Client: My target is a Wzt C-terminal domain-containing protein from Baekduia soli, possibly just one domain of it: MTSDGRPATTLEQDRPFSVEFAFDVREPIPTLNLAVSVHNLRGIKVLDESWFDSAPPERGAPGSYVARMTLPAVLPAGSYSLSVWIGSAYETLVWEPDALGIRLEGAVEASDRVVHLRLPWEVRRTDARS

The starting design is a nanobody: QVQLQESGGGLVQAGGSLRLSCAASGNTSNIYRMGWYRQAPGKERELVAGIARNGYTYYADSVKGRFTISRDNAKNTVYLQMNSLKPEDTAVYYCAVLHGPRSSGGEPGFYWGQGTQVTVSS

Here is the predicted structure of the unmutated complex.
């Protein structure tokens, strides 16, 4: 038996990507909230994102929902596991650990770094003559 | 584990004010929100106000404009300023913390305080 019984998604490390999940709400959910956490192969939680981080709480009316979270290209190449949480003001409603496996492909080494950015540098000599 | 210490409840006349405090200690990593709930006799516990980790605040319709939640991040403490109190606000007020997944994995969860009584007399 393999831990890869679920289909793995392979993506480019240097491009943003989106994660979608769908759910149905049967009864109104007070302060519906969603969260996604991402772990690397070493078990380090590299991202932990909640809908409430960027949006005010809303009453979850009955119906069908699709949630989308878009990640910028900040993770090193490597394999990741995503876990999904859905909850209310009062309780956890869904907890799916390791719901999705993602592999980010790229030529860049992914050894000890948790994030991979190409940050701009400015270097100035301060004793230069005009 | 998160331990919650509530204070500030008591008896007050209608129109008065109270300020509740709740300090969180223990494993306070990855708190998604802190909030206040209340339960009057014979009724279900209801959300009163909350503050998310990014600072968004939210209120039940019945308290909007009268109650204000705030947070002192350095002390992991939330406050509920309750103004223009009405007899209908009489309840046991509970502090609650929702934490997200920990670094070791594991399910998000809620921790609840023991509650503090607020009584508003007419």
């Amino acid at each position: 038996m393999t831990s890869d019984g679920r289909p793995a998604t392979t993506l480019e490390q240097d491009r943003p990507f989106s994660v979608e999940f769908a759910f149905d709400v049967r009864e109104p959910i007070p302060t519906l909230n969603l969260a996604v956490s991402v772990h690397n192969l070493r078990g380090i939680k590299v991202l932990d994102e909640s809908w409430f981080d960027s949006a005010p709480p809303e009453r979850g009316a009955p119906g069908s929902y699709v949630a989308r979270m878009t990640l910028p290209a900040v993770l090193p190449a490597g394999s990741y596991s995503l876990s999904v949480w859905i909850g209310s003001a009062y309780e956890t409603l869904v907890w799916e650990p390791d719901a999705l496996g993602i592999r980010l492909e790229g030529a860049v080494e992914a050894s000890d770094r948790v994030v991979h950015l190409r940050l701009p540098w400015e270097v100035r000599r301060t004793d230069a003559r005009s | 584990q998160v331990q919650l210490q509530e204070s500030g409840g008591g008896l007050v006349q209608a129109g008065g004010s109270l300020r509740l405090s709740c300090a969180a200690s223990g494993n306070t990593s990855n708190i998604y929100r802190m909030g206040w709930y209340r339960q009057a006799p014979g009724k279900e516990r209801e959300l009163v106000a909350g503050i998310a980790r990014n600072g968004y605040t939210y209120y039940a319709d019945s308290v909007k404009g009268r109650f204000t939640i705030s947070r002192d991040n350095a002390k992991n403490t939330v406050y509920l300023q309750m103004n223009s109190l009405k007899p209908e606000d009489t309840a046991v007020y509970y502090c609650a913390v929702l934490h997200g997944p920990r670094s070791s994995g594991g399910e998000p969860g809620f921790y609840w305080g023991q509650g503090t009584q607020v009584t508003v007399s007419s």

How does it sit on the target?

Consultant: Every structure and change in binding here is a computer prediction, with no laboratory measurement behind it. In the binder's CDR1 loop, N30 and Y32 hydrogen-bond to target D48, on a strand. In CDR2, R53 forms salt bridges with target D48 and D53, N54 meets target D53 on a short helix, and Y56 and Y58 rest on target loop prolines P56 and P57.

CDR3 covers target W85 and W95 using L98, P101, E107 and P108. Its F110 joins framework Y37 against the target loop carrying A89 and Y90.

Client: What does E107→Y in CDR3 do?

Consultant: It is predicted to diminish binding sharply. Binder E107 lies against target T92 and W95, whereas the mutant cannot be placed reliably on the target. A bulky, rigid ring may fit poorly where a flexible chain sits, so the parent sequence, meaning the best design so far, keeps glutamate.

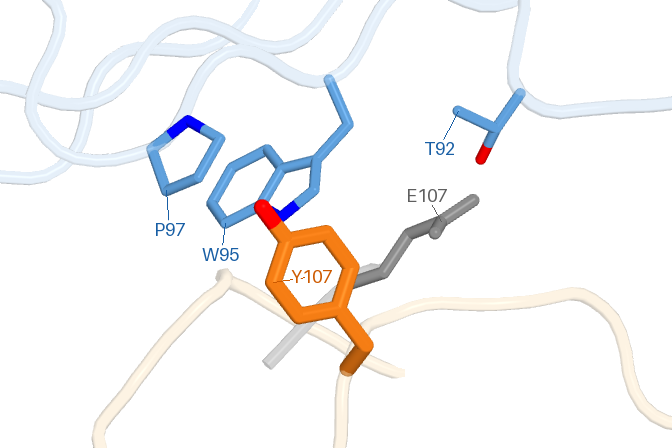
E107→Y overlaid on the parent's pose, with the old side chain gray, the new one orange and target T92, W95 and P97 blue. Dashes in these pictures mark polar contacts in a single prediction; the text follows the consensus of the predictions, so the two can differ.

Client: And R53→Q in CDR2?

Consultant: That mutation is predicted to be harmful. Binder R53 pairs with target D48 and D53 and hydrogen-bonds to the D48 backbone. The mutant has no dependable pose, but glutamine cannot form salt bridges, which suggests that this acidic patch favors a positive charge. Arginine stays.

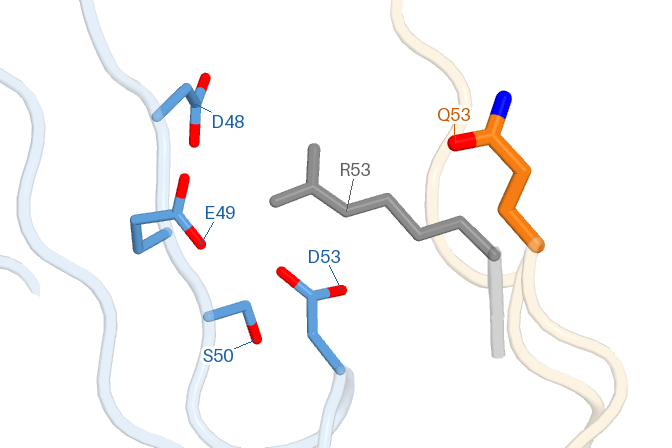
R53→Q overlaid on the parent's pose, near target D48, E49, S50 and D53.

Client: What about its neighbor, N54→S?

Consultant: This one is predicted to boost binding, and it enters the parent sequence. Binder N54 touches target D53 and hydrogen-bonds to its backbone, while serine keeps the contact without that bond. These contacts do not explain the gain.

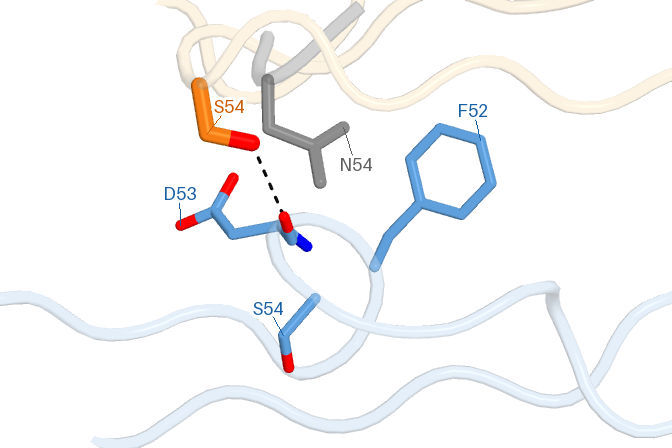
N54→S beside target F52, D53 and S54.

Client: How does Y32→D in CDR1 fare?

Consultant: It is predicted to be very harmful and is dropped. Binder Y32 lies across target A35, D48 and S50 and hydrogen-bonds to D48. With aspartate, no convincing pose emerges. Losing the ring and placing a negative charge beside target D48 probably both count against it.

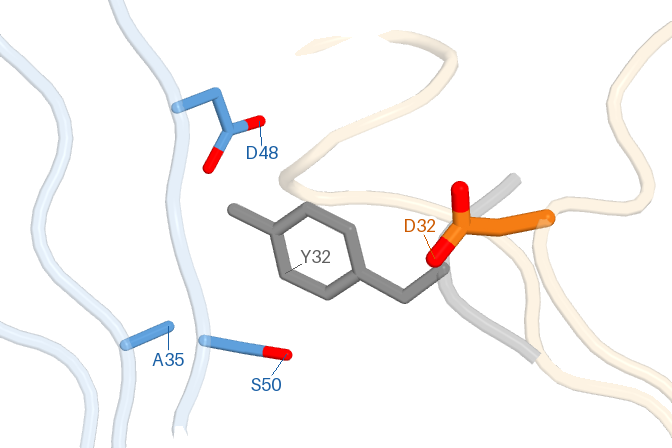
Y32→D with target A35, D48 and S50.

Client: And Y56→F in CDR2?

Consultant: The mutation is predicted to diminish binding greatly, so tyrosine remains. Binder Y56 rests on target P56, and the mutant's placement is uncertain. Only a hydroxyl is removed, and no hydrogen bond from it to the target is evident, so the size of the loss is unexplained.

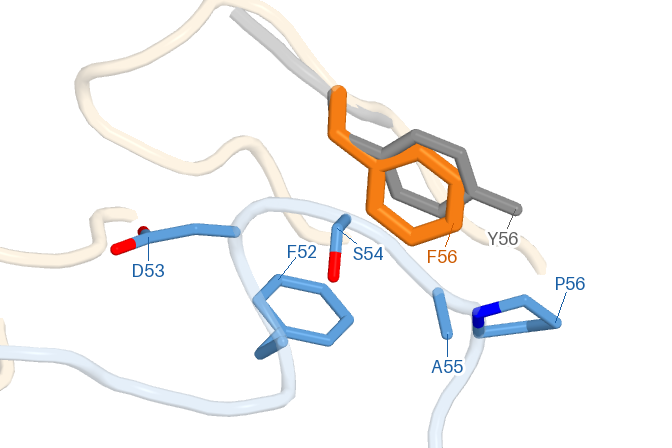
Y56→F overlaid on the parent's pose, alongside target F52 through P56.

Client: What happens with R33→I in CDR1?

Consultant: It is predicted to be harmless, with no clear benefit, and is not carried forward. Both side chains contact target F52, suggesting that nonpolar carbons serve here without the charge. In CDR3, some contacts form and others break: binder F110 reaches target W85, for example, while binder P101 leaves target W95.

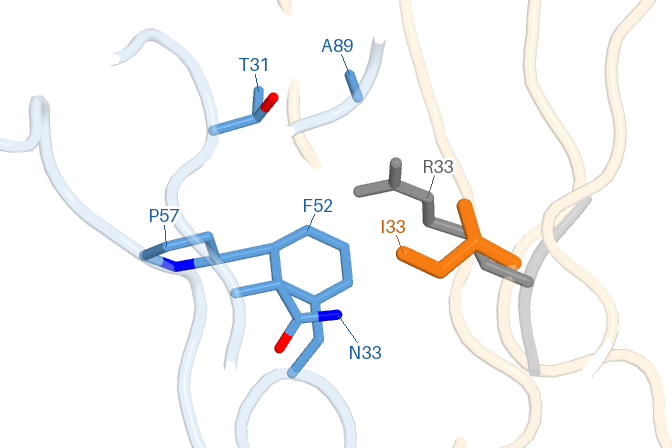
R33→I near target N33, F52, P57 and A89.

Client: Suppose Y58→W in CDR2 comes together with L98→Y in CDR3?

Consultant: The pair is predicted to be strongly harmful, and neither is kept. In the parent sequence, binder Y58 only grazes target F52, while binder L98 sits against target W85. The mutant lacks a trustworthy pose. Both replacements are larger, so crowding is plausible, but neither can be singled out.

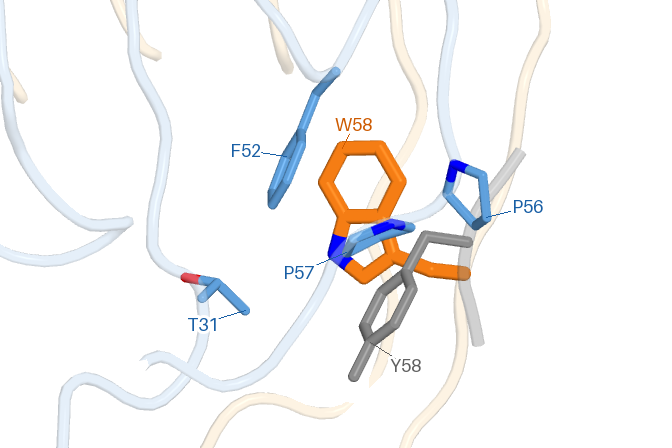
Y58→W, one of the paired mutations, with target T31, F52, P56 and P57.

Client: How about R33→F in CDR1 with E107→K in CDR3?

Consultant: Together they are predicted to boost binding, and both join the parent sequence. Binder F33 keeps the contact with target F52 and adds A89, perhaps filling a nonpolar space between them. Binder K107 still lies on target W95 but gives up T92. Elsewhere, binder L47 gains packing against target Y90, and binder Y58 against target E58. The credit belongs to the pair, since neither mutation appears alone.

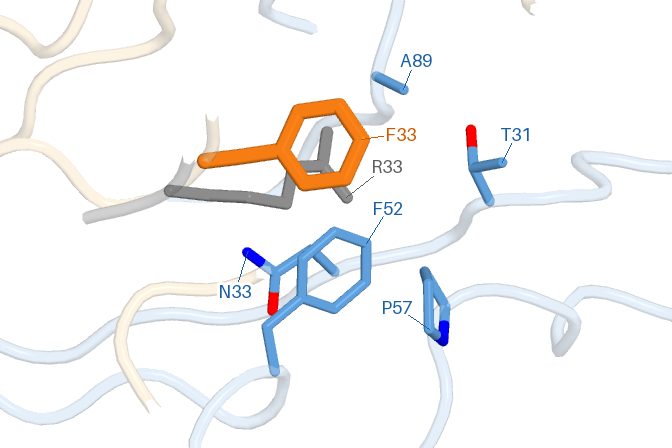
R33→F, one of the paired mutations, near target N33, F52, P57 and A89.

Client: What does P101→R in CDR3 give?

Consultant: It is predicted to diminish binding severely, so proline stays. Both residues make a backbone hydrogen bond to target K45, and arginine adds a salt bridge to target D48. However, binder Y32 loses its packing on target A35 and S50, and binder Y58 leaves target E58. The arginine may intrude on Y32's site, costing more than the salt bridge returns.

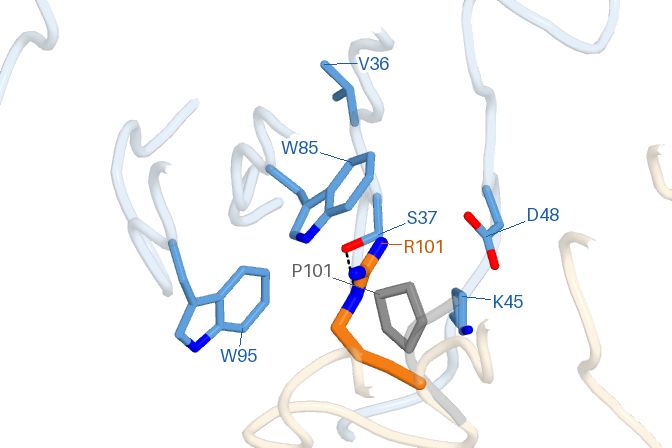
P101→R among target S37, K45, D48, W85 and W95.

Client: And F110→L, further along CDR3?

Consultant: That is predicted to be harmful and is set aside. Binder F110 spans target A89, Y90 and E91, but leucine reaches only Y90. Binder Y58 also loses target E58. A broad ring seems to cover this turn better than a smaller, branched side chain.

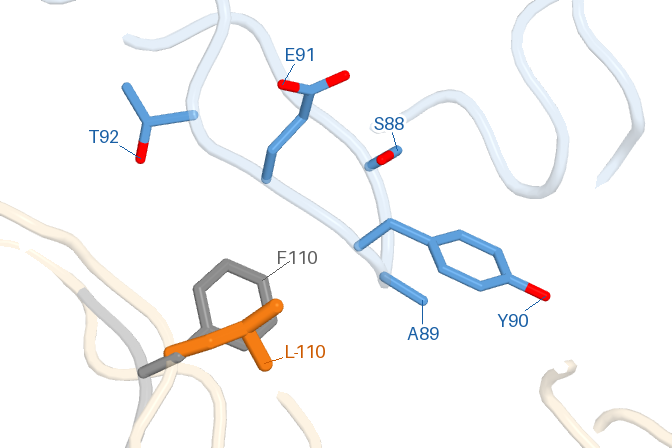
F110→L beside target S88 through T92.

Client: What about S103→G in the same loop?

Consultant: Binding is predicted to stay about the same, and serine is retained. Binder S103 merely brushes target G43 and K45, and glycine just skims target H39. Binder P108 loses its backbone hydrogen bond to target T92 at little apparent cost. Position 103 looks peripheral.

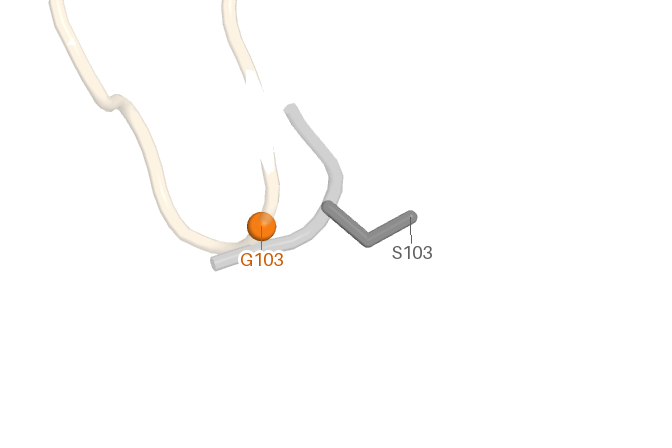
S103→G, with no target residue near enough to be drawn.

Client: How do F33→I in CDR1 and T57→S in CDR2 do together?

Consultant: They are predicted to diminish binding, so the parent sequence stands. Isoleucine holds target F52 but loses A89, and serine gives up threonine's faint contact with target P57. Binder Y58 shifts from target E58 to F52, binder L47 loses packing on target Y90, and binder S54 loses a hydrogen bond it makes in the parent to the target F52 backbone. Shorter reach at position 33 is a plausible cause, though T57→S cannot be excluded.

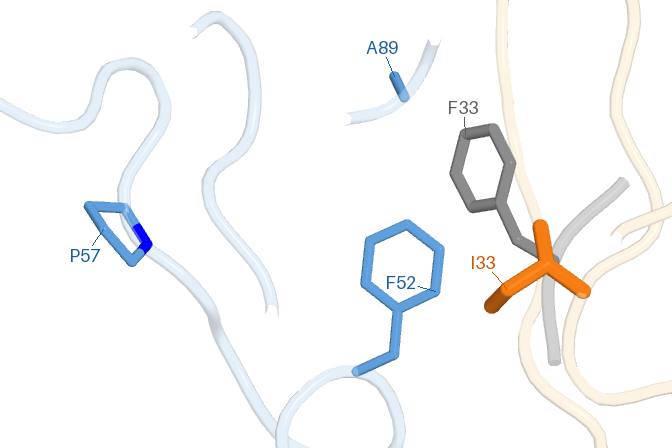
F33→I, one of the paired mutations, with target F52, P57 and A89.

Client: And Y56→L in CDR2?

Consultant: This mutation is predicted to be harmless, though it is not adopted. Binder Y56 now lies along target S54, A55 and P56, and leucine keeps the first two. So neither ring nor hydroxyl seems essential in this parent sequence. Phenylalanine's poor result comes in an earlier parent, and the contacts do not account for the contrast.

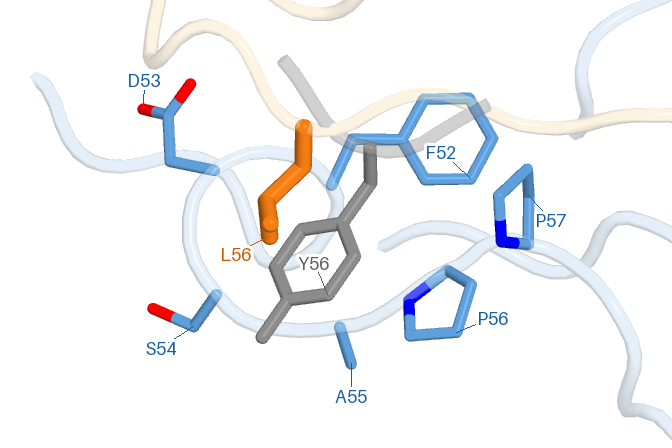
Y56→L alongside target F52 through P57.

Client: What does Y32→R in CDR1 do?

Consultant: It is predicted to leave binding roughly unchanged, and tyrosine stays. Arginine trades tyrosine's packing and hydrogen bond for a salt bridge to target D48. Binder R53 also regains its bridge to that aspartate, while binder N30 moves its hydrogen bond to target K45. Set beside Y32→D, this suggests that position 32 needs a partner for the target's carboxylate, either a neutral donor or a positive one.

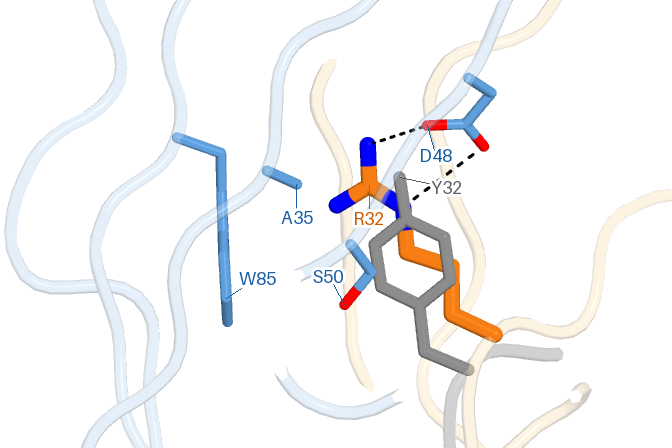
Y32→R with target A35, D48, S50 and W85.

Client: And F33→L next door?

Consultant: It is predicted to be harmless, without enough gain to replace phenylalanine. Leucine touches both target F52 and A89, as the ring does, while binder R53 bridges to target D48 and binder K107 reaches target T92. Arginine and isoleucine both miss A89, so spanning the two residues may matter more than being aromatic.

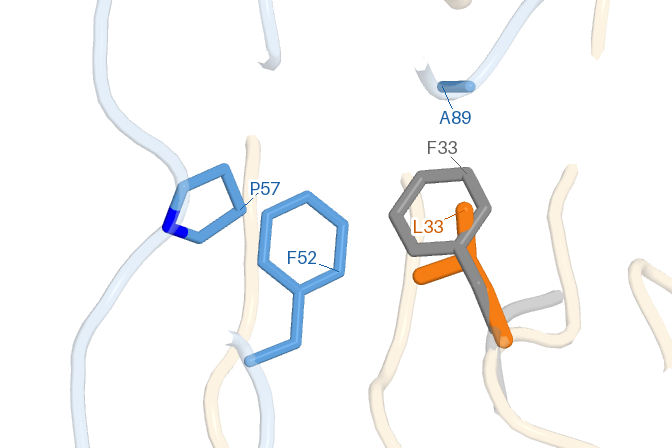
F33→L near target F52, P57 and A89.

Client: What about S54→Y in the binder's CDR2?

Consultant: That mutation is predicted to be helpful, and the mutant becomes the parent sequence. Serine contacts target D53 and hydrogen-bonds to the target F52 backbone, whereas tyrosine keeps only the D53 contact. Its ring may cover more of the helix, but the contacts alone do not show why it is favored.

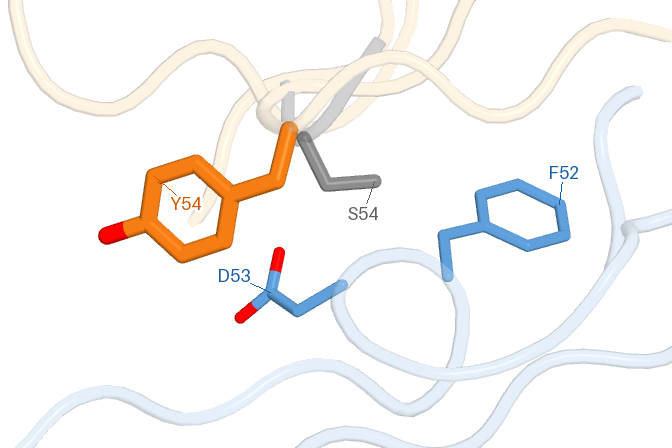
Binder S54→Y beside target F52 and D53.

Client: How do L98→I and P101→I fare together in CDR3?

Consultant: The pair is predicted to be harmless but no real improvement, and is left out. Binder I98 keeps target W85 and adds A89. Binder I101 preserves the backbone bond to target K45 and nestles against A35, V36, S37 and W95. Among other shifts, binder F110 loses target A89 and binder Y58 loses target E58, so gains and losses may cancel.

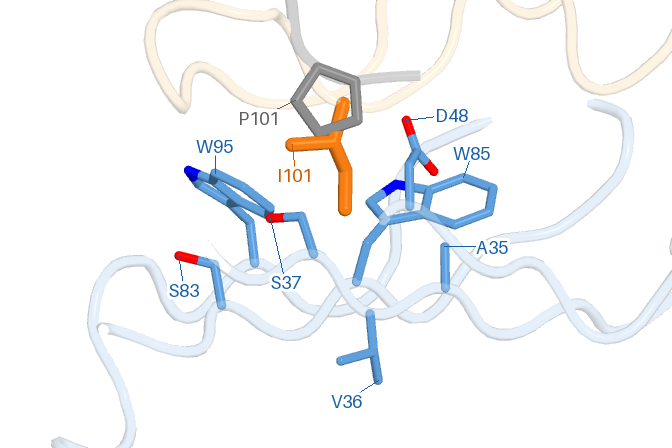
P101→I, one of the paired mutations, among target A35, V36, S37, W85 and W95.

Client: And F110→Y in CDR3?

Consultant: It is predicted to make little difference to binding, so phenylalanine remains. Tyrosine keeps the packing on target Y90 and E91, loses A89, and hydrogen-bonds to the backbone of target S88, E91 and T92. Those bonds may only repay the cost of taking polar groups out of water.

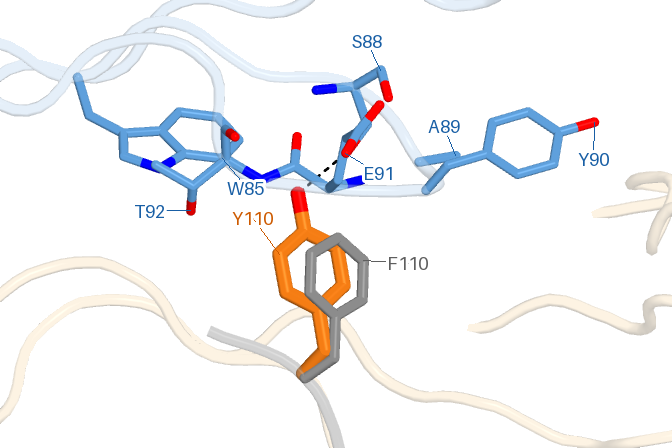
F110→Y with target W85 and S88 through T92.

Client: Which design comes out best overall?

Consultant: The one carrying R33→F, N54→Y and E107→K relative to the start: QVQLQESGGGLVQAGGSLRLSCAASGNTSNIYFMGWYRQAPGKERELVAGIARYGYTYYADSVKGRFTISRDNAKNTVYLQMNSLKPEDTAVYYCAVLHGPRSSGGKPGFYWGQGTQVTVSS

It is predicted to bind far better than the starting design, although confidence in its modelled interface is only moderate.

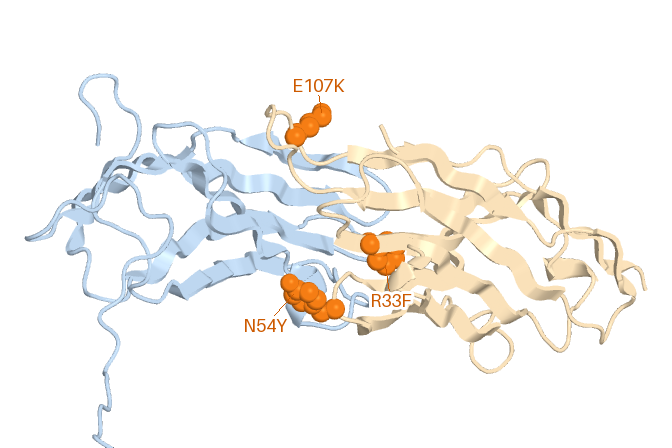
The whole final complex, with the target pale blue, the binder pale orange and the side chains from R33→F, N54→Y and E107→K as orange spheres.

Client: So what does this target want from a binder?

Consultant: The predictions favor hydrogen-bond donors and positive charge facing target D48 and D53, with tyrosine or arginine at binder position 32 and arginine at 53. At binder position 54, they prefer tyrosine to serine, and serine to asparagine. They also favor nonpolar coverage: phenylalanine or leucine at binder position 33 to span target F52 and A89, and phenylalanine or tyrosine at binder position 110 over target Y90 and E91.

Around target W85 and W95, they favor aliphatic residues at binder positions 98 and 101 and a flexible chain at 107, where lysine is supported only alongside F33. Binder Y37, L47 and P108 also form part of the modelled interface, though no mutant tests them.

On the binder, the predictions argue against aspartate at 32, glutamine at 53, arginine at 101, tyrosine at 107, leucine at 110, and enlarging 58 and 98 together. At 56, they accept tyrosine or leucine and warn against phenylalanine.